# Shaping a minibinder against a DUF371 protein

The target is a DUF371 domain-containing protein, possibly just one domain of it, from a Candidatus Dojkabacteria bacterium.

Target sequence: MEEQRKQYMFSCYGHPNILAKHVKTIEFTKDADLTERGDCIVGINSDFDINELKNFSKKVKFICSVIDPETGEKLQSEFKCFVNPDFSSDHEIVLRKSHFDSGRTFGFNLNRGANNLDRRMVELLKNPNQKMEVTIVEGWY

Starting minibinder, 63 residues: MRYLEYDIVRLGSRGMTLSELRDIERAHPELTPALRAALRSAPGLSSSELANALDRAREAEER

Co-folded model of the target and the binder:
């Protein structure tokens, strides 16, 4: 029998300047604006709650999900990392392949950077009204 | 002494002006030349983008 896993879902939104090209990081921010220099940022206007984020430990999976408004198709991309116990930001979630320790870093040892977000998802996220749902699942895999 | 990250968040969702940049530099005399250069490249960036630039400069200095 599969055990239920601790999980938490938050929302973020697209922006015309989302490139999702960074190889080593992926990021979600509460900022309301973005330039093309933020090439690791894949969602803005995020509504996550730091108190919920601090409940996670060890290994997590991020499941990023959009619905194509024309077809109804659900598109997903997954990212895996180890939780940083020193995480303390209420403004952004940064996942990194490296072990650079900062309070903005939610996860280390990230398996895939922002450049691995499905390109169809990236095109939909160019629309600032496009919602992306992000589910964080704790567990062994 | 004010924490740099707090100043970035307080200012950053609308982007940073040159005046705000100078206020932050004045408040943080401990910034290294590399961090000052990253901060000076900041006009027009969001707060998360500026924080990313500063973290990249910090990581490079550790090498």
């Amino acid at each position: 029998m599969e055990e239920q896993r601790k999980q938490y879902m938050f929302s973020c939104y697209g922006h015309p300047n989302i490139l999702a090209k960074h190889v080593k990081t992926i990021e979600f921010t509460k900022d309301a604006d973005l330039t093309e220099r933020g090439d690791c940022i894949v969602g803005i206007n995020s509504d996550f709650d730091i108190n919920e984020l601090k409940n996670f430990s060890k290994k997590v999976k991020f499941i990023c999900s959009v619905i194509d408004p024309e077809t109804g198709e659900k598109l997903q991309s997954e990212f895996k990392c180890f939780v940083n116990p020193d995480f303390s930001s209420d403004h952004e979630i940064v996942l990194r392949k490296s072990h650079f320790d900062s309070g903005r870093t939610f996860g280390f040892n990230l398996n895939r950077g922002a450049n691995n977000l499905d390109r169809r998802m990236v095109e939909l996220l160019k629309n600032p009204n496009q919602k992306m749902e992000v589910t964080i699942v704790e567990g062994w895999y | 002494m004010r924490y740099l990250e707090y100043d970035i968040v307080r200012l950053g969702s609308r982007g940073m002006t040159l005046s705000e940049l100078r206020d932050i530099e004045r408040a943080h005399p401990e910034l290294t030349p590399a961090l000052r250069a990253a901060l000076r490249s900041a006009p027009g960036l969001s707060s998360s983008e500026l924080a990313n630039a500063l973290d990249r400069a910090r990581e490079a200095e550790e090498r």

The site spans strands and loops. It includes an acidic patch around target Glu27, Asp31 and Glu92, and a basic patch where target Arg96 and Arg104 lie near Phe100. The binder lays its fourth helix across both.

Structures and binding outcomes here are all computed, not measured. Each variant is compared with the parent sequence, the best design so far. Residues belong to the binder unless marked as the target's.

## 1. Positions 47 and 55

This variant has lysine in place of Ser47 and isoleucine in place of Asp55, both in helix 4. Ser47 hydrogen-bonds to target Asp31 and His91, while Asp55 forms salt bridges with target Arg96 and Arg104.

The variant is predicted to be strongly affinity-lowering and is discarded. No reliable binding arrangement emerges. Isoleucine cannot form salt bridges, a plausible cause, though lysine may contribute.

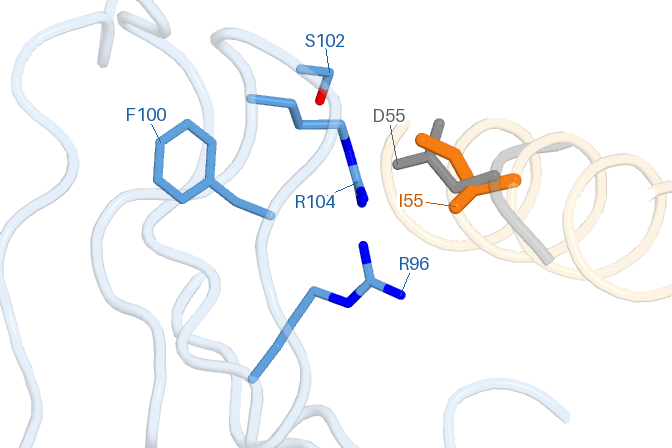
Isoleucine (orange) in place of Asp55 (gray), with target Arg96, Phe100 and Arg104 (blue). In every panel, a dashed line is a polar contact in that particular model; some don't hold up in repeat predictions, and the text doesn't count them.

## 2. Positions 5 and 47

Next come tyrosine in place of Glu5, a helix 1 residue without a stable target contact, and threonine in place of Ser47, which bonds to target Asp31 and His91.

Put simply, the pair is expected to make the binder stick more tightly, and both are carried forward. Tyr5 rests against target Arg104, Thr47 keeps only the backbone bond to target Asp31, and Asp55 gains a hydrogen bond to target Ser102. Aromatic rings pack well against arginine, which may help, but neither substitution is tested alone.

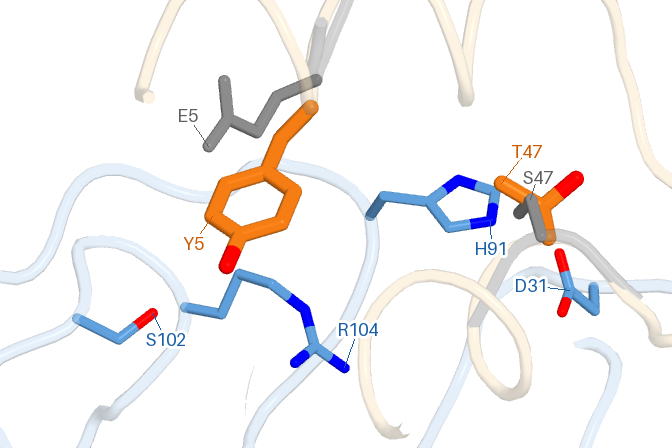
Threonine in place of Ser47 and tyrosine in place of Glu5, with target Asp31, His91 and Arg104.

## 3. Positions 47 and 59

Helix 4 takes tyrosine in place of Thr47, whose backbone bonds to target Asp31, and valine in place of Glu59, which contacts target Ser98 and Phe100.

In predicted binding, the variant is inferior to the parent sequence, which stays. Tyr47 meets target His91 and Val59 still touches target Phe100, but hydrogen bonds to target Asp31, Ser98 and Ser102 disappear. The new packing apparently does not repay that loss.

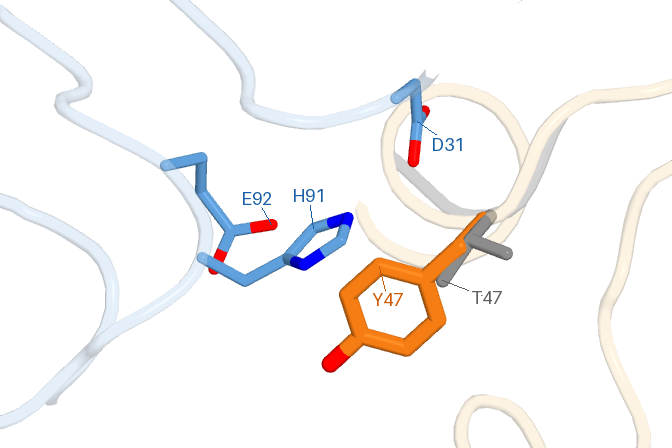
Tyrosine in place of Thr47, with target Asp31, His91 and Glu92.

## 4. Positions 5 and 55

Here proline stands in place of Tyr5, which lies against target Arg104, and serine in place of Asp55, the partner of target Arg96 and Arg104.

The model indicates severely impaired binding, with no dependable complex, and both are dropped. Serine lacks the charge that suits the arginines, and proline may disrupt helix 1.

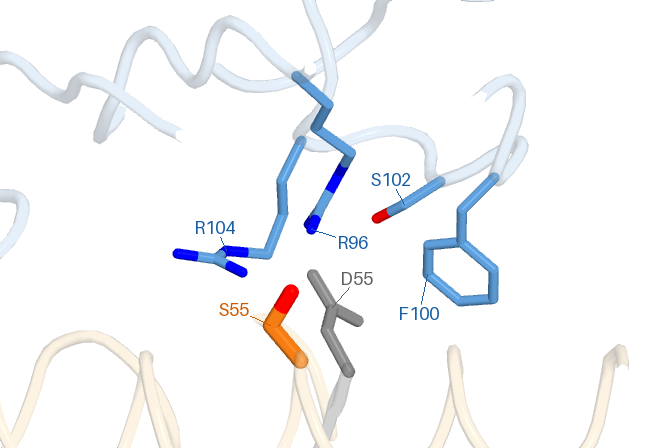
Serine in place of Asp55, overlaid on the parent's pose, with target Arg96 and Arg104.

## 5. Positions 47 and 55

The substitutions are alanine in place of Thr47, backbone-bonded to target Asp31, and glutamate in place of Asp55, at the target's arginine pair.

The variant is computed to be roughly affinity-preserving, and the parent sequence stays. Glu55 keeps the salt bridges, while Ala47 only grazes the target. Tyr5 gains hydrogen bonds to target Ser89 and Glu92, perhaps offsetting losses such as the Ala51 backbone bond to target Arg104.

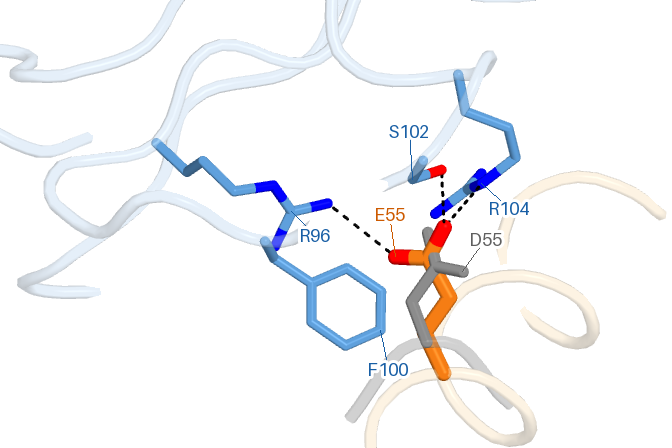
Glutamate in place of Asp55, with target Arg96, Ser102 and Arg104.

## 6. Position 48

Arginine goes in place of Ser48, a helix 4 residue that hydrogen-bonds to target Thr29, Asp31, Glu92 and Arg104.

In short, the binder is predicted to stick far less tightly, and arginine is rejected. No convincing complex forms. Although the patch is acidic, it probably lacks room for so long a side chain.

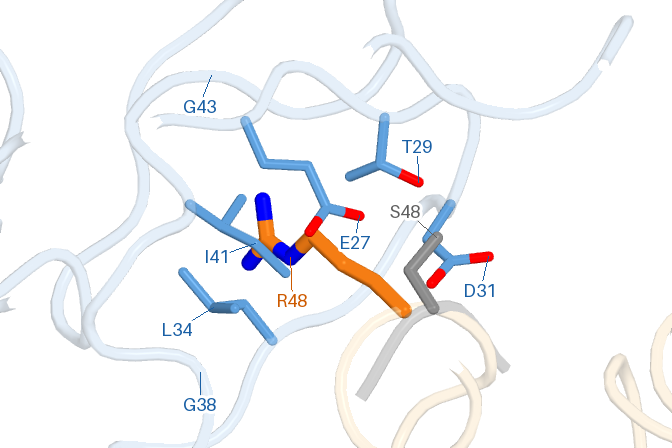
Arginine in place of Ser48, overlaid on the parent's pose, with target Glu27, Thr29 and Asp31.

## 7. Positions 9 and 46

Two loop positions change: proline in place of Val9, which touches target His91, and threonine in place of Ser46, which hydrogen-bonds to target Asp31.

In modelled binding, this variant is superior and becomes the parent sequence. Thr46 keeps the bond and adds packing against target Asp33. Pro9 makes no lasting contact, but Arg10 now touches target His91 and forms a salt bridge with target Asp90. Proline may steady the loop, though the credit cannot be divided.

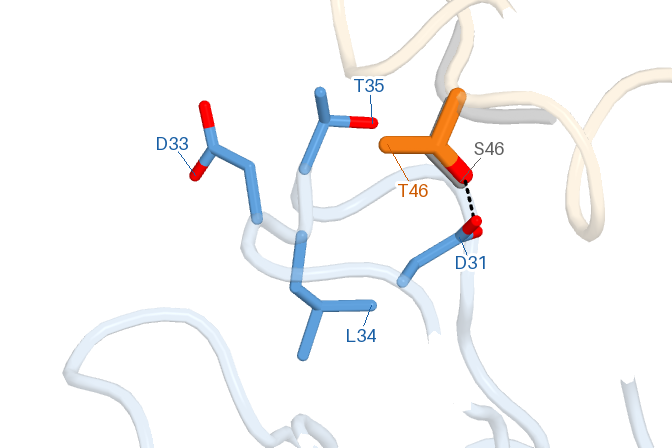
Threonine in place of Ser46, with target Asp31 and Asp33.

## 8. Positions 2 and 49

This variant has leucine in place of Arg2, which lacks a steady target contact, and glutamine in place of Glu49, which reaches from helix 4 to target Thr35, Arg37 and Gly38.

The prediction is impaired binding, so neither is kept. Gln49 still bonds to target Thr35 but no longer to the target Gly38 backbone, and Arg10 loses its contacts. A carboxylate probably suits this loop's backbone better than an amide does.

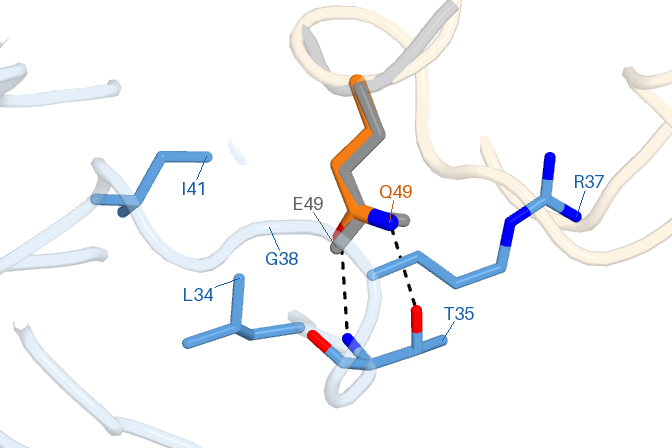
Glutamine in place of Glu49, with target Thr35, Arg37 and Gly38.

## 9. Positions 2 and 59

Now glutamate stands in place of Arg2, unengaged in helix 1, and lysine in place of Glu59, which contacts target Ser98 and Phe100.

The pair is modelled as sharply affinity-lowering and is dropped. The binder finds no trustworthy placement. Nearby target Arg96 may repel Lys59, although the charge reversal at position 2 could also matter.

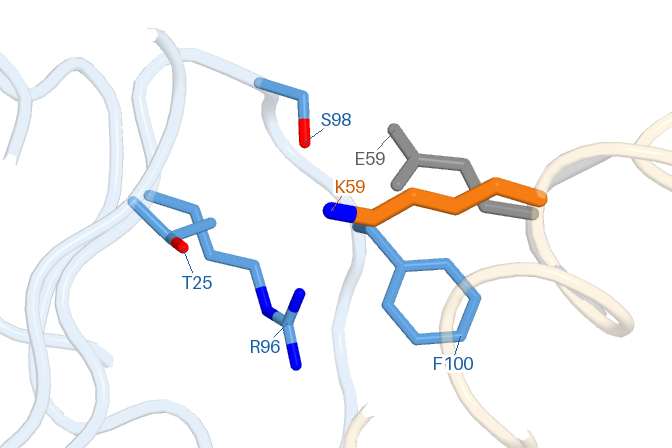
Lysine in place of Glu59, overlaid on the parent's pose, with target Arg96, Ser98 and Phe100.

## 10. Positions 5 and 46

Glutamate returns in place of Tyr5, which now touches target Ser102, alongside glycine in place of Thr46, which contacts target Asp31 and Asp33.

Put simply, the binder is expected to stick less tightly, and the parent sequence stays. Glu5 has no stable partner, Gly46 merely brushes target Asp31, and Ser48 loses a bond to that same residue. Removing either side chain's contacts could explain the decline.

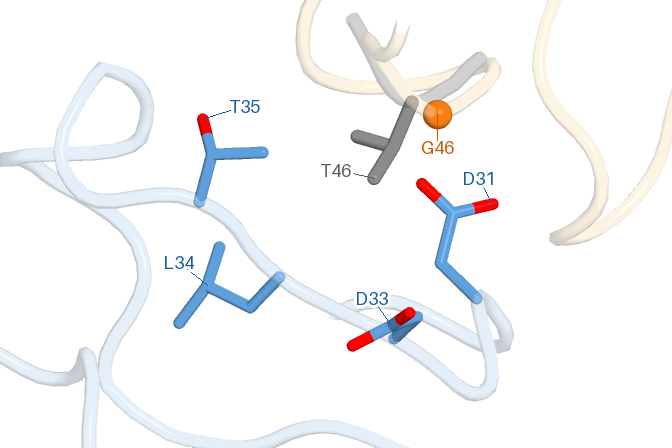
Glycine in place of Thr46, with target Asp31 and Asp33.

## 11. Positions 49 and 55

Tyrosine goes in place of both Glu49, which holds the target's Thr35 loop, and Asp55, which pairs with target Arg96 and Arg104.

In predicted binding, the variant is far inferior and is discarded. No credible docked arrangement remains, probably because bulky neutral rings cannot reproduce the carboxylates' interactions.

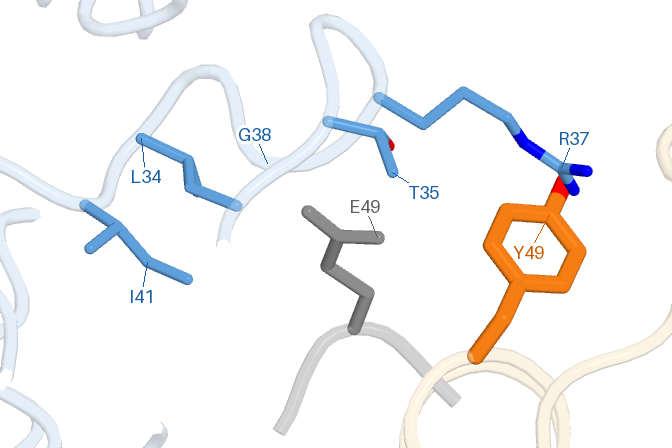
Tyrosine in place of Glu49, overlaid on the parent's pose, with target Thr35, Arg37 and Gly38.

## 12. Position 55

The only substitution is glutamate in place of Asp55, which contacts target Arg96, Phe100 and Arg104.

The model reports impaired binding, and aspartate stays. The salt bridges survive and a bond to target Ser102 appears, but Tyr5, Ser13 and Ala51 lose contacts, and Arg63 approaches the like-charged target Lys24. The longer side chain may shift the binder, a cost perhaps masked in variant 5 by different accompanying residues.

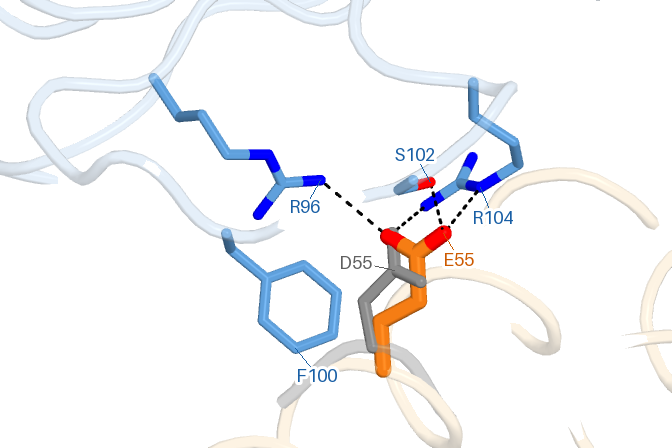
Glutamate in place of Asp55, with target Arg96, Phe100 and Arg104.

## 13. Positions 59 and 62

Late in helix 4 come aspartate in place of Glu59 and serine in place of Glu62. Both glutamates lie against target Phe100, and Glu59 bonds to target Ser98.

The variant is predicted to be essentially affinity-preserving and is not adopted. Asp59 retains only the packing, and Ser62 disengages. Either the lost contacts matter little, or gains such as a Gly12 backbone bond to target Ala32 compensate.

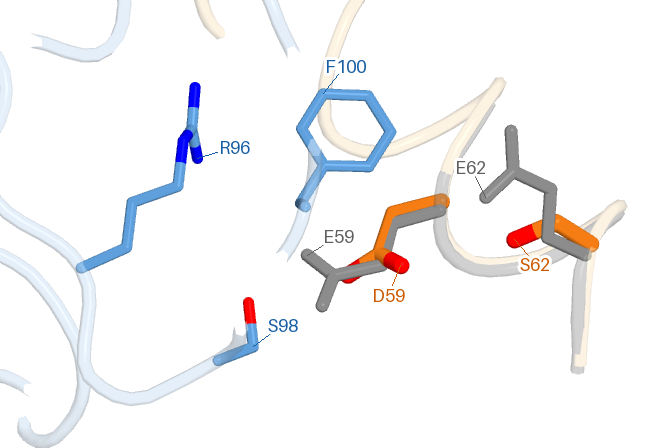
Aspartate in place of Glu59 and serine in place of Glu62, with target Arg96, Ser98 and Phe100.

## 14. Positions 10 and 48

This variant has glutamate in place of Arg10, salt-bridged to target Asp90, and histidine in place of Ser48, bonded to target Thr29, Asp31 and Glu92.

Simply stated, the binder is computed to stick much less tightly, and both are rejected. Its position on the target becomes uncertain. Crowding at position 48 would fit variant 6, and target Asp90 may also repel Glu10.

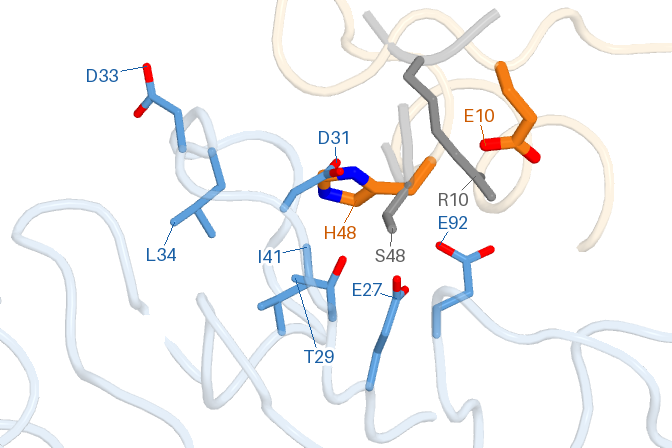
Histidine in place of Ser48 and glutamate in place of Arg10, with target Thr29, Asp31 and Glu92.

## 15. Positions 49 and 55

Glutamine in place of Glu49, at the target's Thr35 loop, is combined with glutamate in place of Asp55, at its arginine pair.

In expected binding, the variant is far inferior to the parent sequence, which stays. The salt bridges persist, but Gln49 again misses the target Gly38 backbone bond, and Tyr5 and Glu62 lose packing. The costs of two conservative substitutions may accumulate.

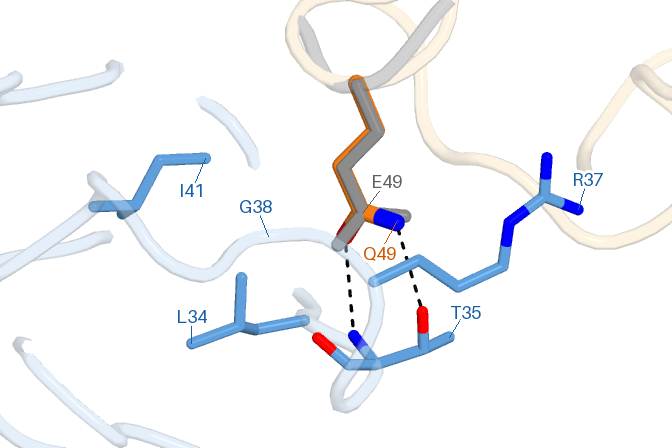
Glutamine in place of Glu49, with target Thr35, Arg37 and Gly38.

## 16. Position 63

Threonine goes in place of Arg63, the C-terminal residue, which only skims target Ser98.

The model indicates improved binding, and this becomes the parent sequence. Thr63 has no steady contact, but Gly12 gains a backbone bond to target Ala32 and Thr47 meets target His91. Variant 13 shows those gains without benefit, so the contacts do not clearly explain this result. Removing positive charge near the basic patch may help.

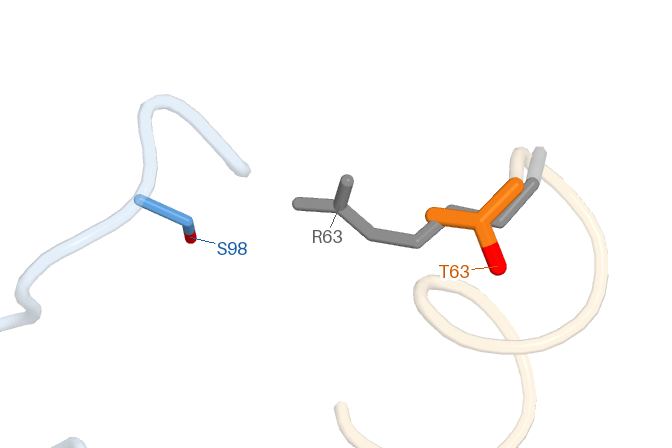
Threonine in place of Arg63, with target Ser98.

## 17. Position 53

Helix 4 takes isoleucine in place of Ala53, which has no lasting target contact.

The substitution is predicted to be strongly affinity-lowering and is dropped. Ile53 scarcely reaches target Arg37, while Tyr5 and Gly12 lose contacts. The larger side chain may disturb the binder's own packing, though the contacts leave the cause open.

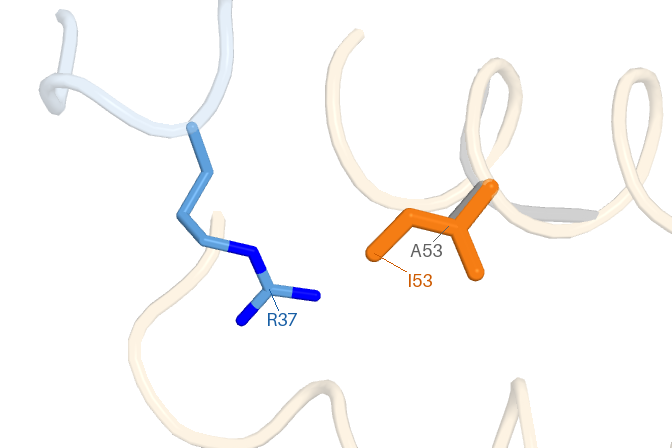
Isoleucine in place of Ala53, with target Arg37.

## 18. Positions 51 and 52

Mid-helix 4 receives aspartate in place of Ala51, which nestles against target Arg104, and glycine in place of Asn52, which hydrogen-bonds to target Glu27 and Arg104.

Put simply, the binder is expected to stick far less tightly, and neither is kept. No reliable complex appears. Glycine removes the side-chain bonds and may loosen the helix, while aspartate may not fit where alanine does.

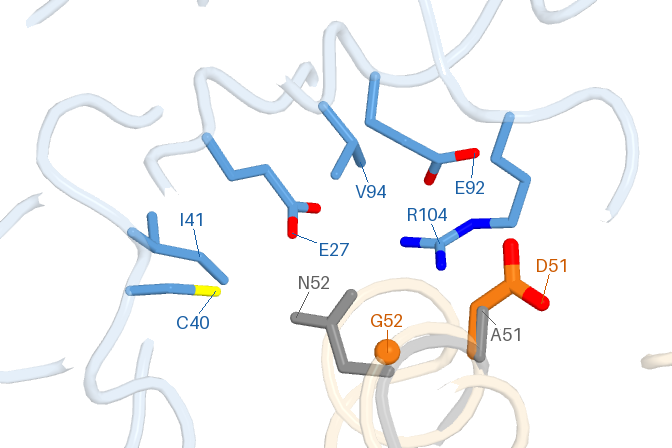
Aspartate in place of Ala51 and glycine in place of Asn52, overlaid on the parent's pose, with target Glu27, Glu92 and Arg104.

## 19. Positions 11 and 55

Alanine stands in place of Leu11, a loop residue with no stable target partner, and glutamate in place of Asp55, at target Arg96 and Arg104.

In modelled binding, the variant is far inferior and is discarded. Glu55 keeps aspartate's partners, but Tyr5, Gly12 and Ala51 lose contacts. Losing Leu11 may unsettle its loop, adding to the cost of glutamate seen in variant 12.

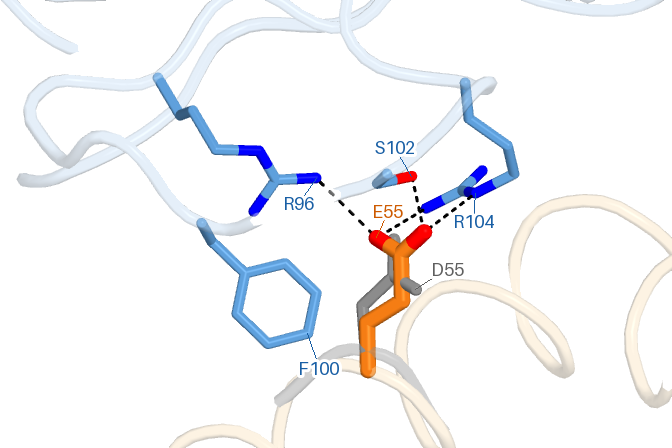
Glutamate in place of Asp55, with target Arg96, Ser102 and Arg104.

## What the target wants

The best design is variant 16, predicted to bind far better than the start. It carries Tyr5, Pro9, Thr46, Thr47 and Thr63.

Final sequence: MRYLYYDIPRLGSRGMTLSELRDIERAHPELTPALRAALRSAPGLTTSELANALDRAREAEET

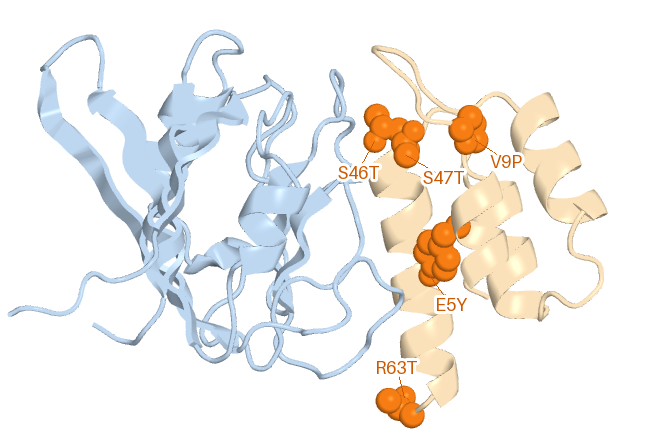
The final complex, with the target pale blue, the binder pale orange and side chains that differ from the start as orange spheres.

The predictions favor keeping the polar core of helix 4. Small Ser48 fits among target Thr29, Asp31 and Glu92, the Glu49 carboxylate holds the backbone of target Thr35 and Gly38, and Asp55 suits target Arg96 and Arg104 better than the longer glutamate does. Ala51 and Asn52, tested only together, also appear worth keeping, as does a small residue at position 53.

Predicted gains come from around this core: Tyr5 with Thr47, Pro9 with Thr46, and a neutral threonine at position 63. Positions 59 and 62 tolerate a shorter acid and a serine. The predictions argue against bulk at 48 or 53, removing the acids at 49 or 55 and, less certainly, positive charge at 59.